The target was a bacterial Lrp/AsnC family transcriptional regulator.

Target sequence: MAAKAYCLIKVKPGKAFHVFESLSKLEYVELVEAVTGPYDIIAYLKAPDFSTLGKFILENIHTLDGIAETLTCNVIEFGK

Starting minibinder sequence: SFSMRWRKGKKLSLEEAEAFIEWIIERSREKGLTREQVERNFRDLYEAVEEEVKEEARRAFEEALRAL

Computed backbone of the complex, before any changes:
Amino acid sequence: MAAKAYCLIKVKPGKAFHVFESLSKLEYVELVEAVTGPYDIIAYLKAPDFSTLGKFILENIHTLDGIAETLTCNVIEFGK
Amino acid sequence: SFSMRWRKGKKLSLEEAEAFIEWIIERSREKGLTREQVERNFRDLYEAVEEEVKEEARRAFEEALRAL
């Protein structure tokens, strides 16, 4: 089963497009949405398994210049 | 909402640039961003826009700034 998550992201002032553009290029990032509310960006992530997804988040998202904060919500797939 | 898969050196169309400009302006109102911070977002956007429409994107941004 593929691992799926939504990553809610707050960006540093002035870094919104840089973060958006950088996220859009990453391998396991399926979709990037610019949103209103307390977070700036929601990234939909899809990887082969949760171990791969976890490593990807630590190595590629948490290290991205311009991110101030993230909250990752793993998708639970009932009956699959 | 605005969604994008950006791959293999593709540049933003004018429509995509205009959508992002609107978002930059709305976030500036919500968060109280300085003019410099708003302009920094646009400078990064500008470099990603299709060459043929960069001037149109710049004009759209300048108009959006005046409305602030």

All structures and changes in binding described here were predicted by computation, and none was measured.

The first design, R40F, was predicted to diminish binding. In the parent, meaning the best design so far, Arg40 of the binder's second helix lay against target Gly14, whereas phenylalanine only grazed it. A rigid ring may have followed this target loop less easily than a flexible chain. Elsewhere, binder Arg5 lost its salt bridge and other contacts with target Glu30.

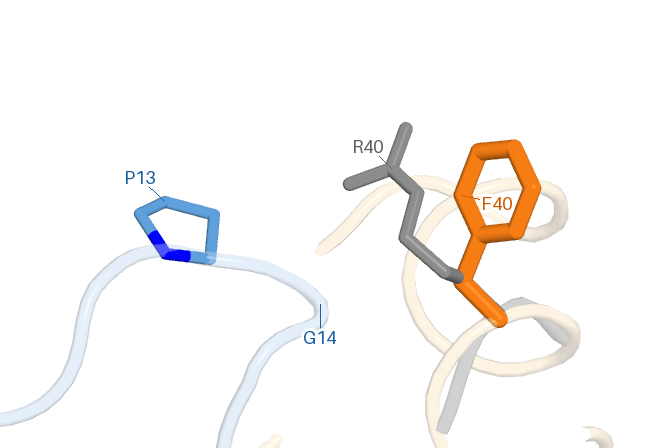
R40F beside target Pro13 and Gly14, with the old side chain in gray, the new one in orange and target residues in blue. These views use one predicted model apiece and draw its polar contacts as dashes; the text goes by what most predictions agree on, which may be fewer bonds.

With S1N+F2Y+R5G+L45D, predicted affinity decreased sharply. The binder could not be placed reliably, leaving only the old contacts as clues. Glycine removed the side chain that had paired with target Glu30, and aspartate put a charge where binder Leu45 had met target Phe17. Burying a carboxylate against a hydrophobic ring is usually costly, though its share of the damage was not isolated.

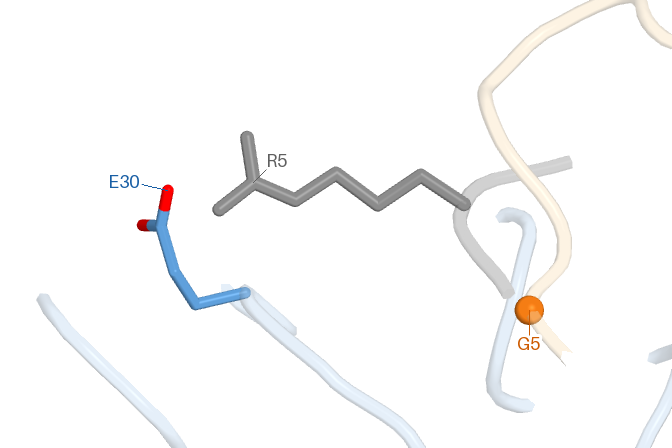
R5G near target Glu30, with the variant laid onto the parent's pose.

F20Y+R27T+D44H was predicted to be severely damaging, and gave no dependable model of the complex. In the parent, Arg27 of the first helix formed a salt bridge with target Asp40 and hydrogen bonds to the backbone of target Gly37 and Tyr39. Threonine has neither that reach nor that charge. The other substitutions both altered neighbors of target Phe17 and could also have contributed.

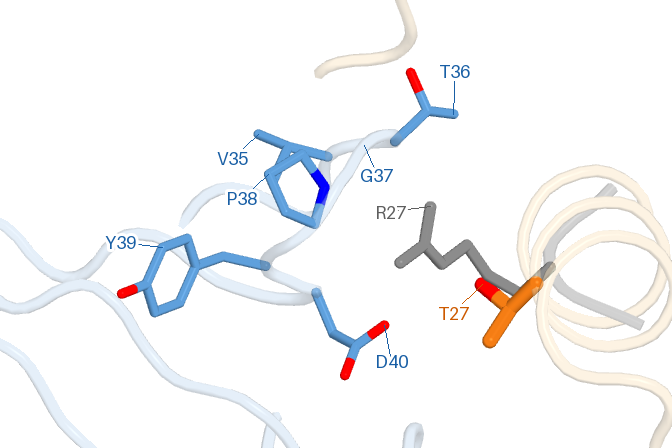
R27T with the target stretch from Val35 to Asp40.

Combining F20M+K31S+Q37N greatly decreased predicted affinity and left the binding arrangement uncertain. Serine could not reproduce the salt bridge from binder Lys31 to target Asp40, asparagine shortened a side chain that had reached target Pro13, and methionine replaced a ring resting on target Phe17 and Phe20. Several supports may have weakened together.

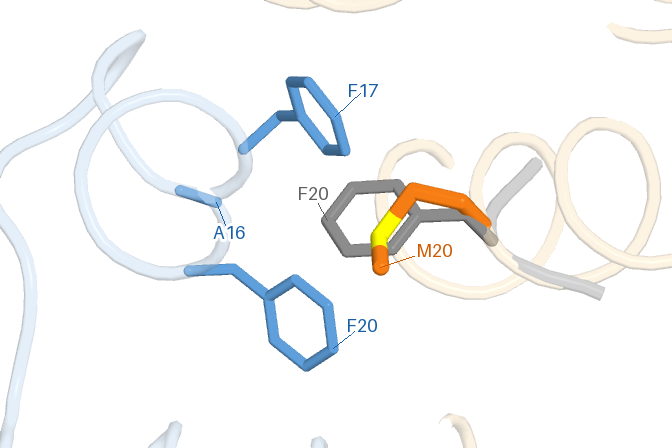
F20M with target Ala16, Phe17 and Phe20.

The design F2H+F20M+E30D+L33M was predicted to diminish binding. Both methionines kept the contacts of the residues they replaced, but His2, in the binder's N-terminal loop, left target Phe20 and only brushed target Ala34. Binder Asp30 gave up a faint contact with target Thr36 and Gly37, and binder Arg5 parted from target Glu30. A new contact between binder Gln37 and target Gly14 apparently did not compensate.

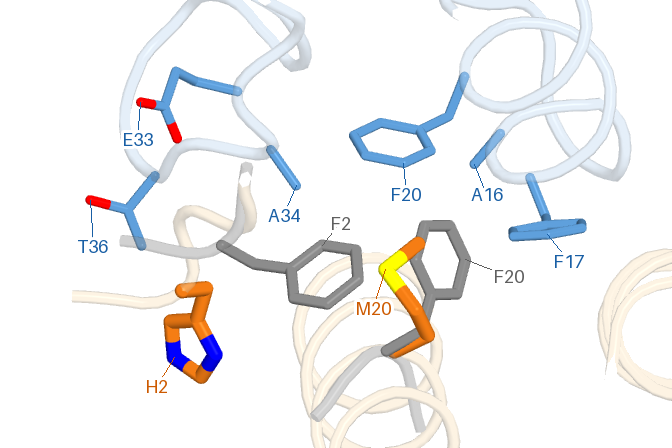
F20M and F2H among target residues including Phe17, Phe20 and Ala34.

S1A+S3T+R40D was predicted to be tolerated, with binding about unchanged. Binder Ala1 lost the hydrogen bond that serine had made to target Glu33, while binder Thr3 kept its contact with that glutamate and also reached target Leu31. Binder Asp40 still lay against target Gly14, suggesting that this contact needed no positive charge. Small gains and losses may have cancelled, and the substitutions were not carried forward.

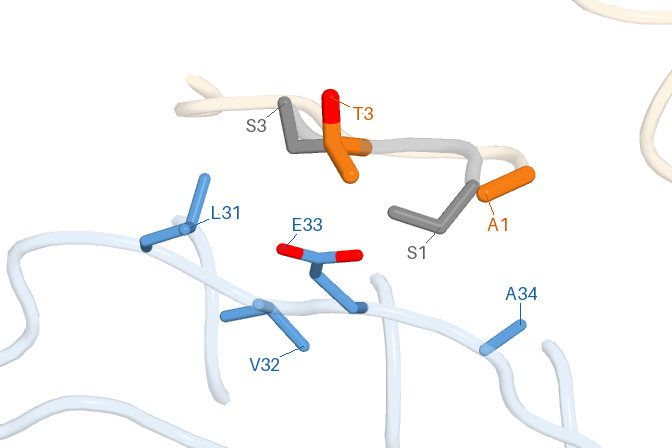
S3T and S1A beside target Leu31 to Ala34.

Predicted affinity decreased with F2Y+L12M+F20V. Binder Tyr2 and Met12 preserved the contacts with target Phe20 and Phe17, respectively. At binder position 20, however, valine reached only target Phe17, where phenylalanine had spanned both rings. Thinner hydrophobic packing was a plausible cause, even though binder Trp23 now touched target Phe20. Binder Arg5 also lost its hold on target Glu30.

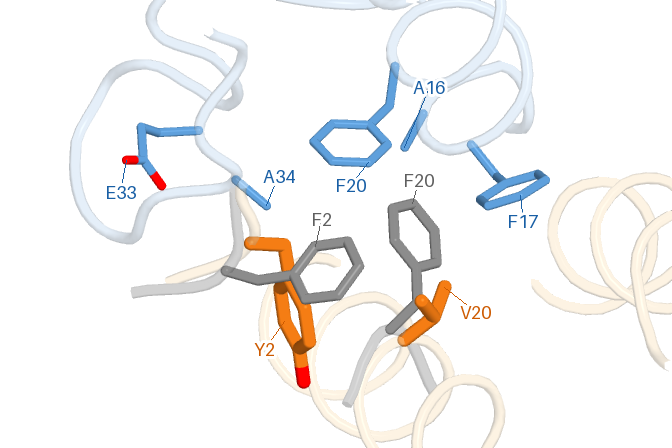
F2Y and F20V with target Ala16, Phe17, Phe20, Glu33 and Ala34.

F2M+S3Q+R5K+D44E was predicted to be damaging. Binder Met2 gained a backbone hydrogen bond with target Ala34, and binder Gln3 a hydrogen bond to target Glu33. In exchange, Met2 left target Phe20, binder Glu44 met target His18 instead of Phe17, and binder Lys5 bonded to the target backbone without forming a salt bridge. The added hydrogen bonds seemed not to repay these losses, perhaps because exposed polar groups already bond well with water.

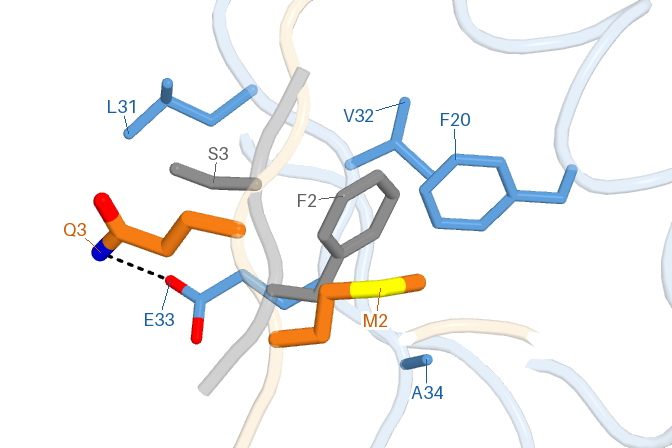
F2M and S3Q with target Phe20 and Leu31 to Ala34.

For F2W+R5K+R40G, predicted affinity decreased. Binder Trp2 settled on target Ala34 instead of Phe20, while binder Lys5 and Gly40 scarcely reached target Glu30 and Gly14, respectively. Binder Asn41 also lost its hydrogen bond to the backbone of target Phe17. Glycine tends to destabilize helices, so it may have loosened its neighbor's grip.

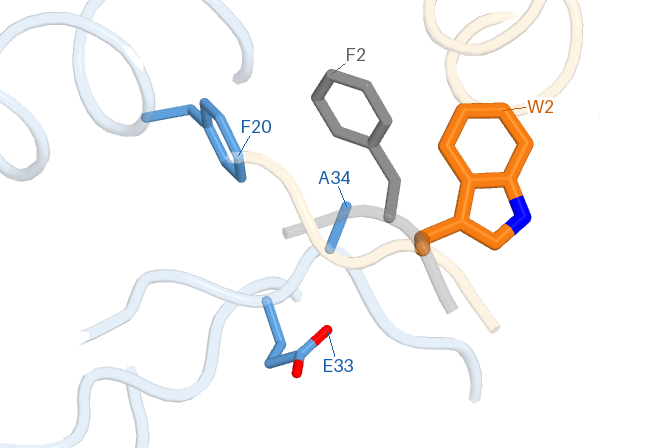
F2W near target Phe20, Glu33 and Ala34.

The substitutions W6M+N41D+L45F were predicted to diminish binding. Binder Met6 kept tryptophan's partners and added target Phe20. Binder Asp41 hydrogen-bonded to the backbone of target Lys15 and Ala16 instead of Ala16 and Phe17, binder Phe45 stayed against target Phe17, and the salt bridge from binder Arg5 disappeared. The larger residue at position 45 might have shifted the nearby bonds, but this design could not separate the three effects.

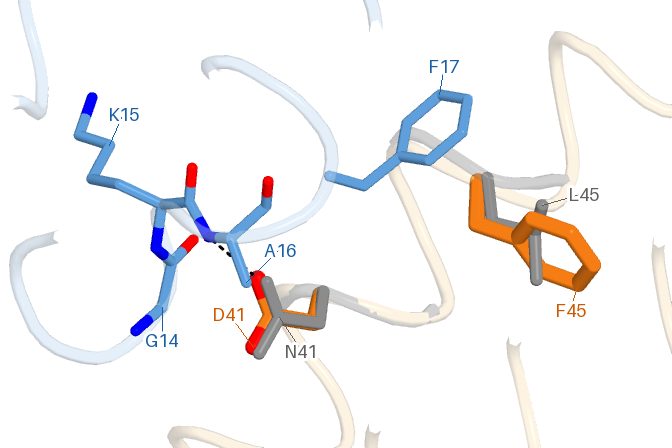
N41D and L45F beside target Gly14 to Phe17.

E47R alone was predicted to boost binding, and this design became the parent. The contacts did not explain the gain: neither residue at this second-helix position touched the target steadily. Replacing a negative charge with a positive one might have improved longer-range electrostatics. Binder Arg5 lost its contacts with target Glu30 here too, so that loss by itself was a poor explanation for the earlier setbacks.

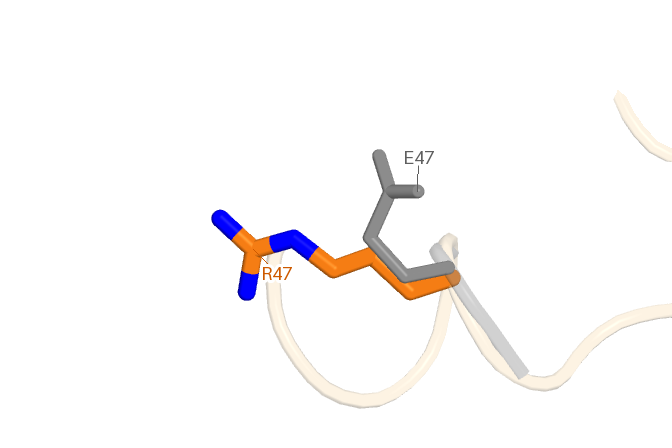
E47R, with no target residue close enough to be drawn.

On the new parent, L45F was predicted to be strongly damaging. Leucine and phenylalanine both lay against target Phe17, so no change of partner accounted for it. Because this substitution stood alone, it suggested that the site suited the size and shape of leucine better than a broad, rigid ring, although both are hydrophobic.

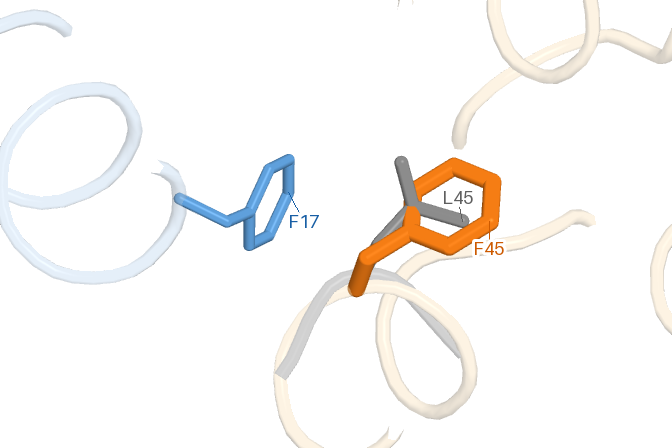
L45F next to target Phe17.

R5Q+K8R+K31L+L45Y brought a large decrease in predicted affinity, and no trustworthy placement emerged. Leucine removed the charge that binder Lys31 had offered target Asp40, and tyrosine again put a ring at binder position 45. Both were plausible causes. Less seemed at stake in the binder's loop, where Arg5 had rested on target Leu31 and Lys8 had no steady partner.

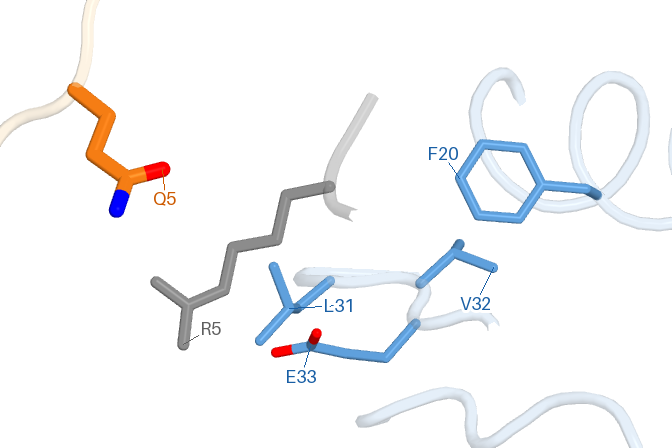
R5Q near target Phe20 and Leu31 to Glu33, with the variant laid onto the parent's pose.

The design S3A+K8R+N41Y was predicted to diminish binding greatly, and its contacts could not be modelled with confidence. Binder Ser3 and Lys8 had made little or no contact, whereas binder Asn41 had hydrogen-bonded to the backbone of target Ala16 and Phe17. Tyrosine was therefore the likeliest culprit, being probably too large to fit where the small amide had sat.

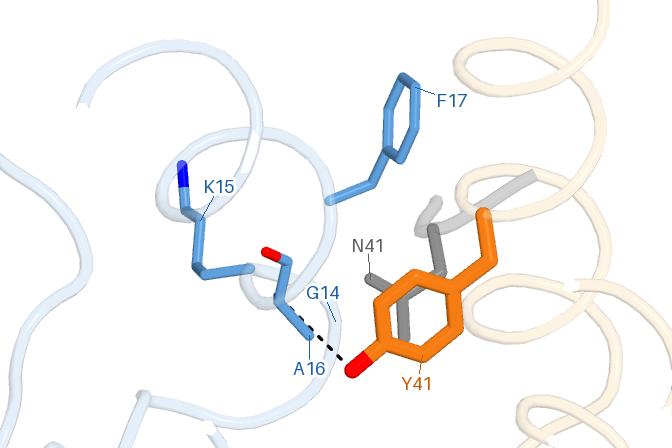
N41Y with target Gly14, Lys15, Ala16 and Phe17.

With F2V+Q37D+N41D, predicted affinity increased, and all three substitutions were carried forward. Binder Val2 formed a backbone hydrogen bond with target Ala34, and binder Asp37 stayed on target Pro13. Binder Asp41 kept the bonds to the backbone of target Ala16 and Phe17 and added packing against Ala16. Those residues begin a target helix, where free backbone NH groups generally welcome a carboxylate. Binder Trp6 and Trp23 also gained packing, while binder Arg27 lost its bonds to target Gly37 and Tyr39. No single substitution could be credited, especially as N41D had earlier appeared in an unfavorable combination.

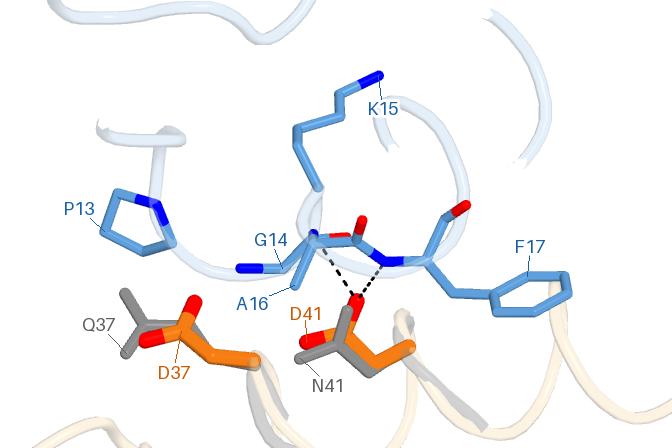
N41D and Q37D along target Pro13 to Phe17.

W6M+R27H+A48V+A67S was predicted to be advantageous and became the parent. Binder Met6 again added target Phe20 to its contacts with Phe17, Glu21 and Ser24, and binder Val48 offered target Phe17 more nonpolar surface than alanine had. Binder His27 still touched target Asp40 but lacked arginine's salt bridge and hydrogen bond, and Ser67 in the third helix had no steady target contact. Binder Val2 and Trp23 also lost hydrogen bonds to the target backbone. Better packing around the two target rings may have outweighed these polar losses.

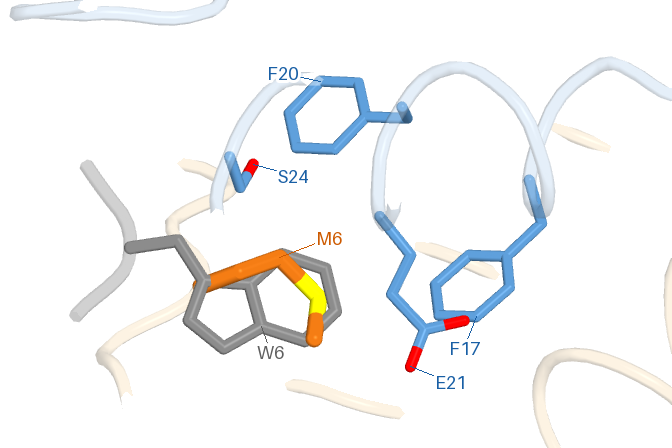
W6M with target Phe17, Phe20, Glu21 and Ser24.

Predicted affinity decreased steeply with M4F+M6I+R40Q+L45F. Binder Phe4 met target Phe20 instead of Ala34, while binder Trp23 lost target Phe20 and Ile41 and regained Val35 and Asp40, as though the new ring had displaced it. Binder Ile6 still touched both target phenylalanines, and binder Gln40 and Phe45 kept their predecessors' partners. Since L45F had been very harmful alone, it could have explained much of the decrease.

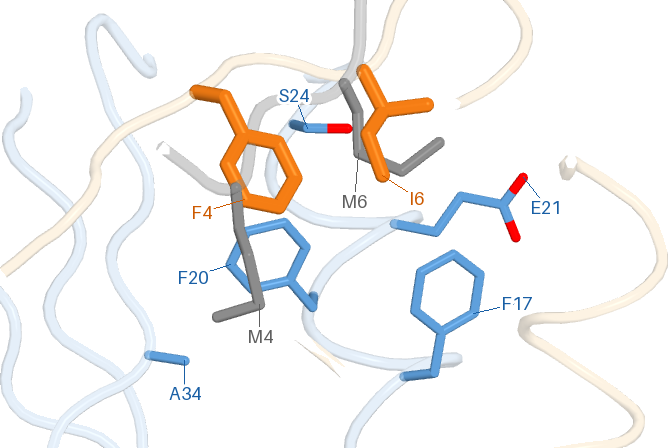
M6I and M4F with target Phe17, Phe20, Glu21, Ser24 and Ala34.

K31V+L33S+D41E was predicted to be highly damaging. Binder Val31 touched target Pro13 but gave up lysine's hydrogen bond to target Gly37 and salt bridge with target Asp40, whose charge now lay close to the like charge of binder Glu30. Binder Ser33 traded packing on target Pro13 for a hydrogen bond to the Gly14 backbone. Binder Glu41 kept aspartate's contacts, though binder Leu12 and Asp37 lost theirs. Charge repulsion and weaker packing probably both contributed.

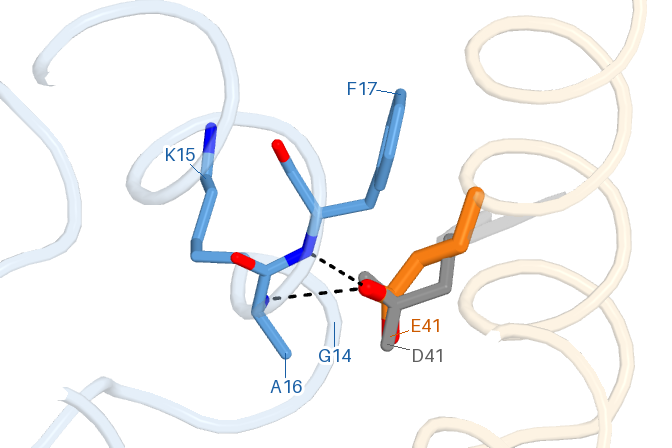
D41E beside target Gly14 to Phe17.

The best design overall carried F2V+W6M+R27H+Q37D+N41D+E47R+A48V+A67S. It was predicted to bind far better than the starting minibinder, and its interface was modelled with confidence.

Its sequence: SVSMRMRKGKKLSLEEAEAFIEWIIEHSREKGLTREDVERDFRDLYRVVEEEVKEEARRAFEEALRSL

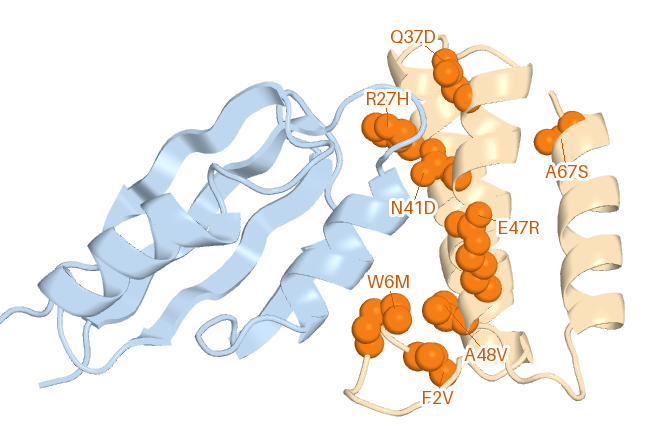
The whole final complex, with the target in pale blue, the binder in pale orange and side chains that differ from the start as orange spheres.

Taken together, the predictions favored a well-fitted hydrophobic cover for target Phe17 and Phe20, supplied by binder Met6, Leu12, Phe20, Trp23, Leu45 and Val48. The clearest lesson was to keep leucine at position 45 and avoid an aromatic ring there. Every design that replaced binder Phe20 also fared worse, although always alongside other substitutions.

Along target Pro13 to Phe17, the predictions favored a short hydrogen-bond acceptor, aspartate or asparagine, at binder position 41, with binder Leu33 and Asp37 against Pro13 and a side chain at position 40 that reached Gly14. Near target Asp40, they favored keeping the positive charge of binder Lys31 and avoiding a close acidic neighbor, while histidine could serve at position 27. Arginine was preferred to glutamate at binder position 47 despite making no steady contact. The salt bridge to target Glu30 appeared dispensable, and extra hydrogen bonds were no guarantee of higher predicted affinity when they came at the expense of hydrophobic packing.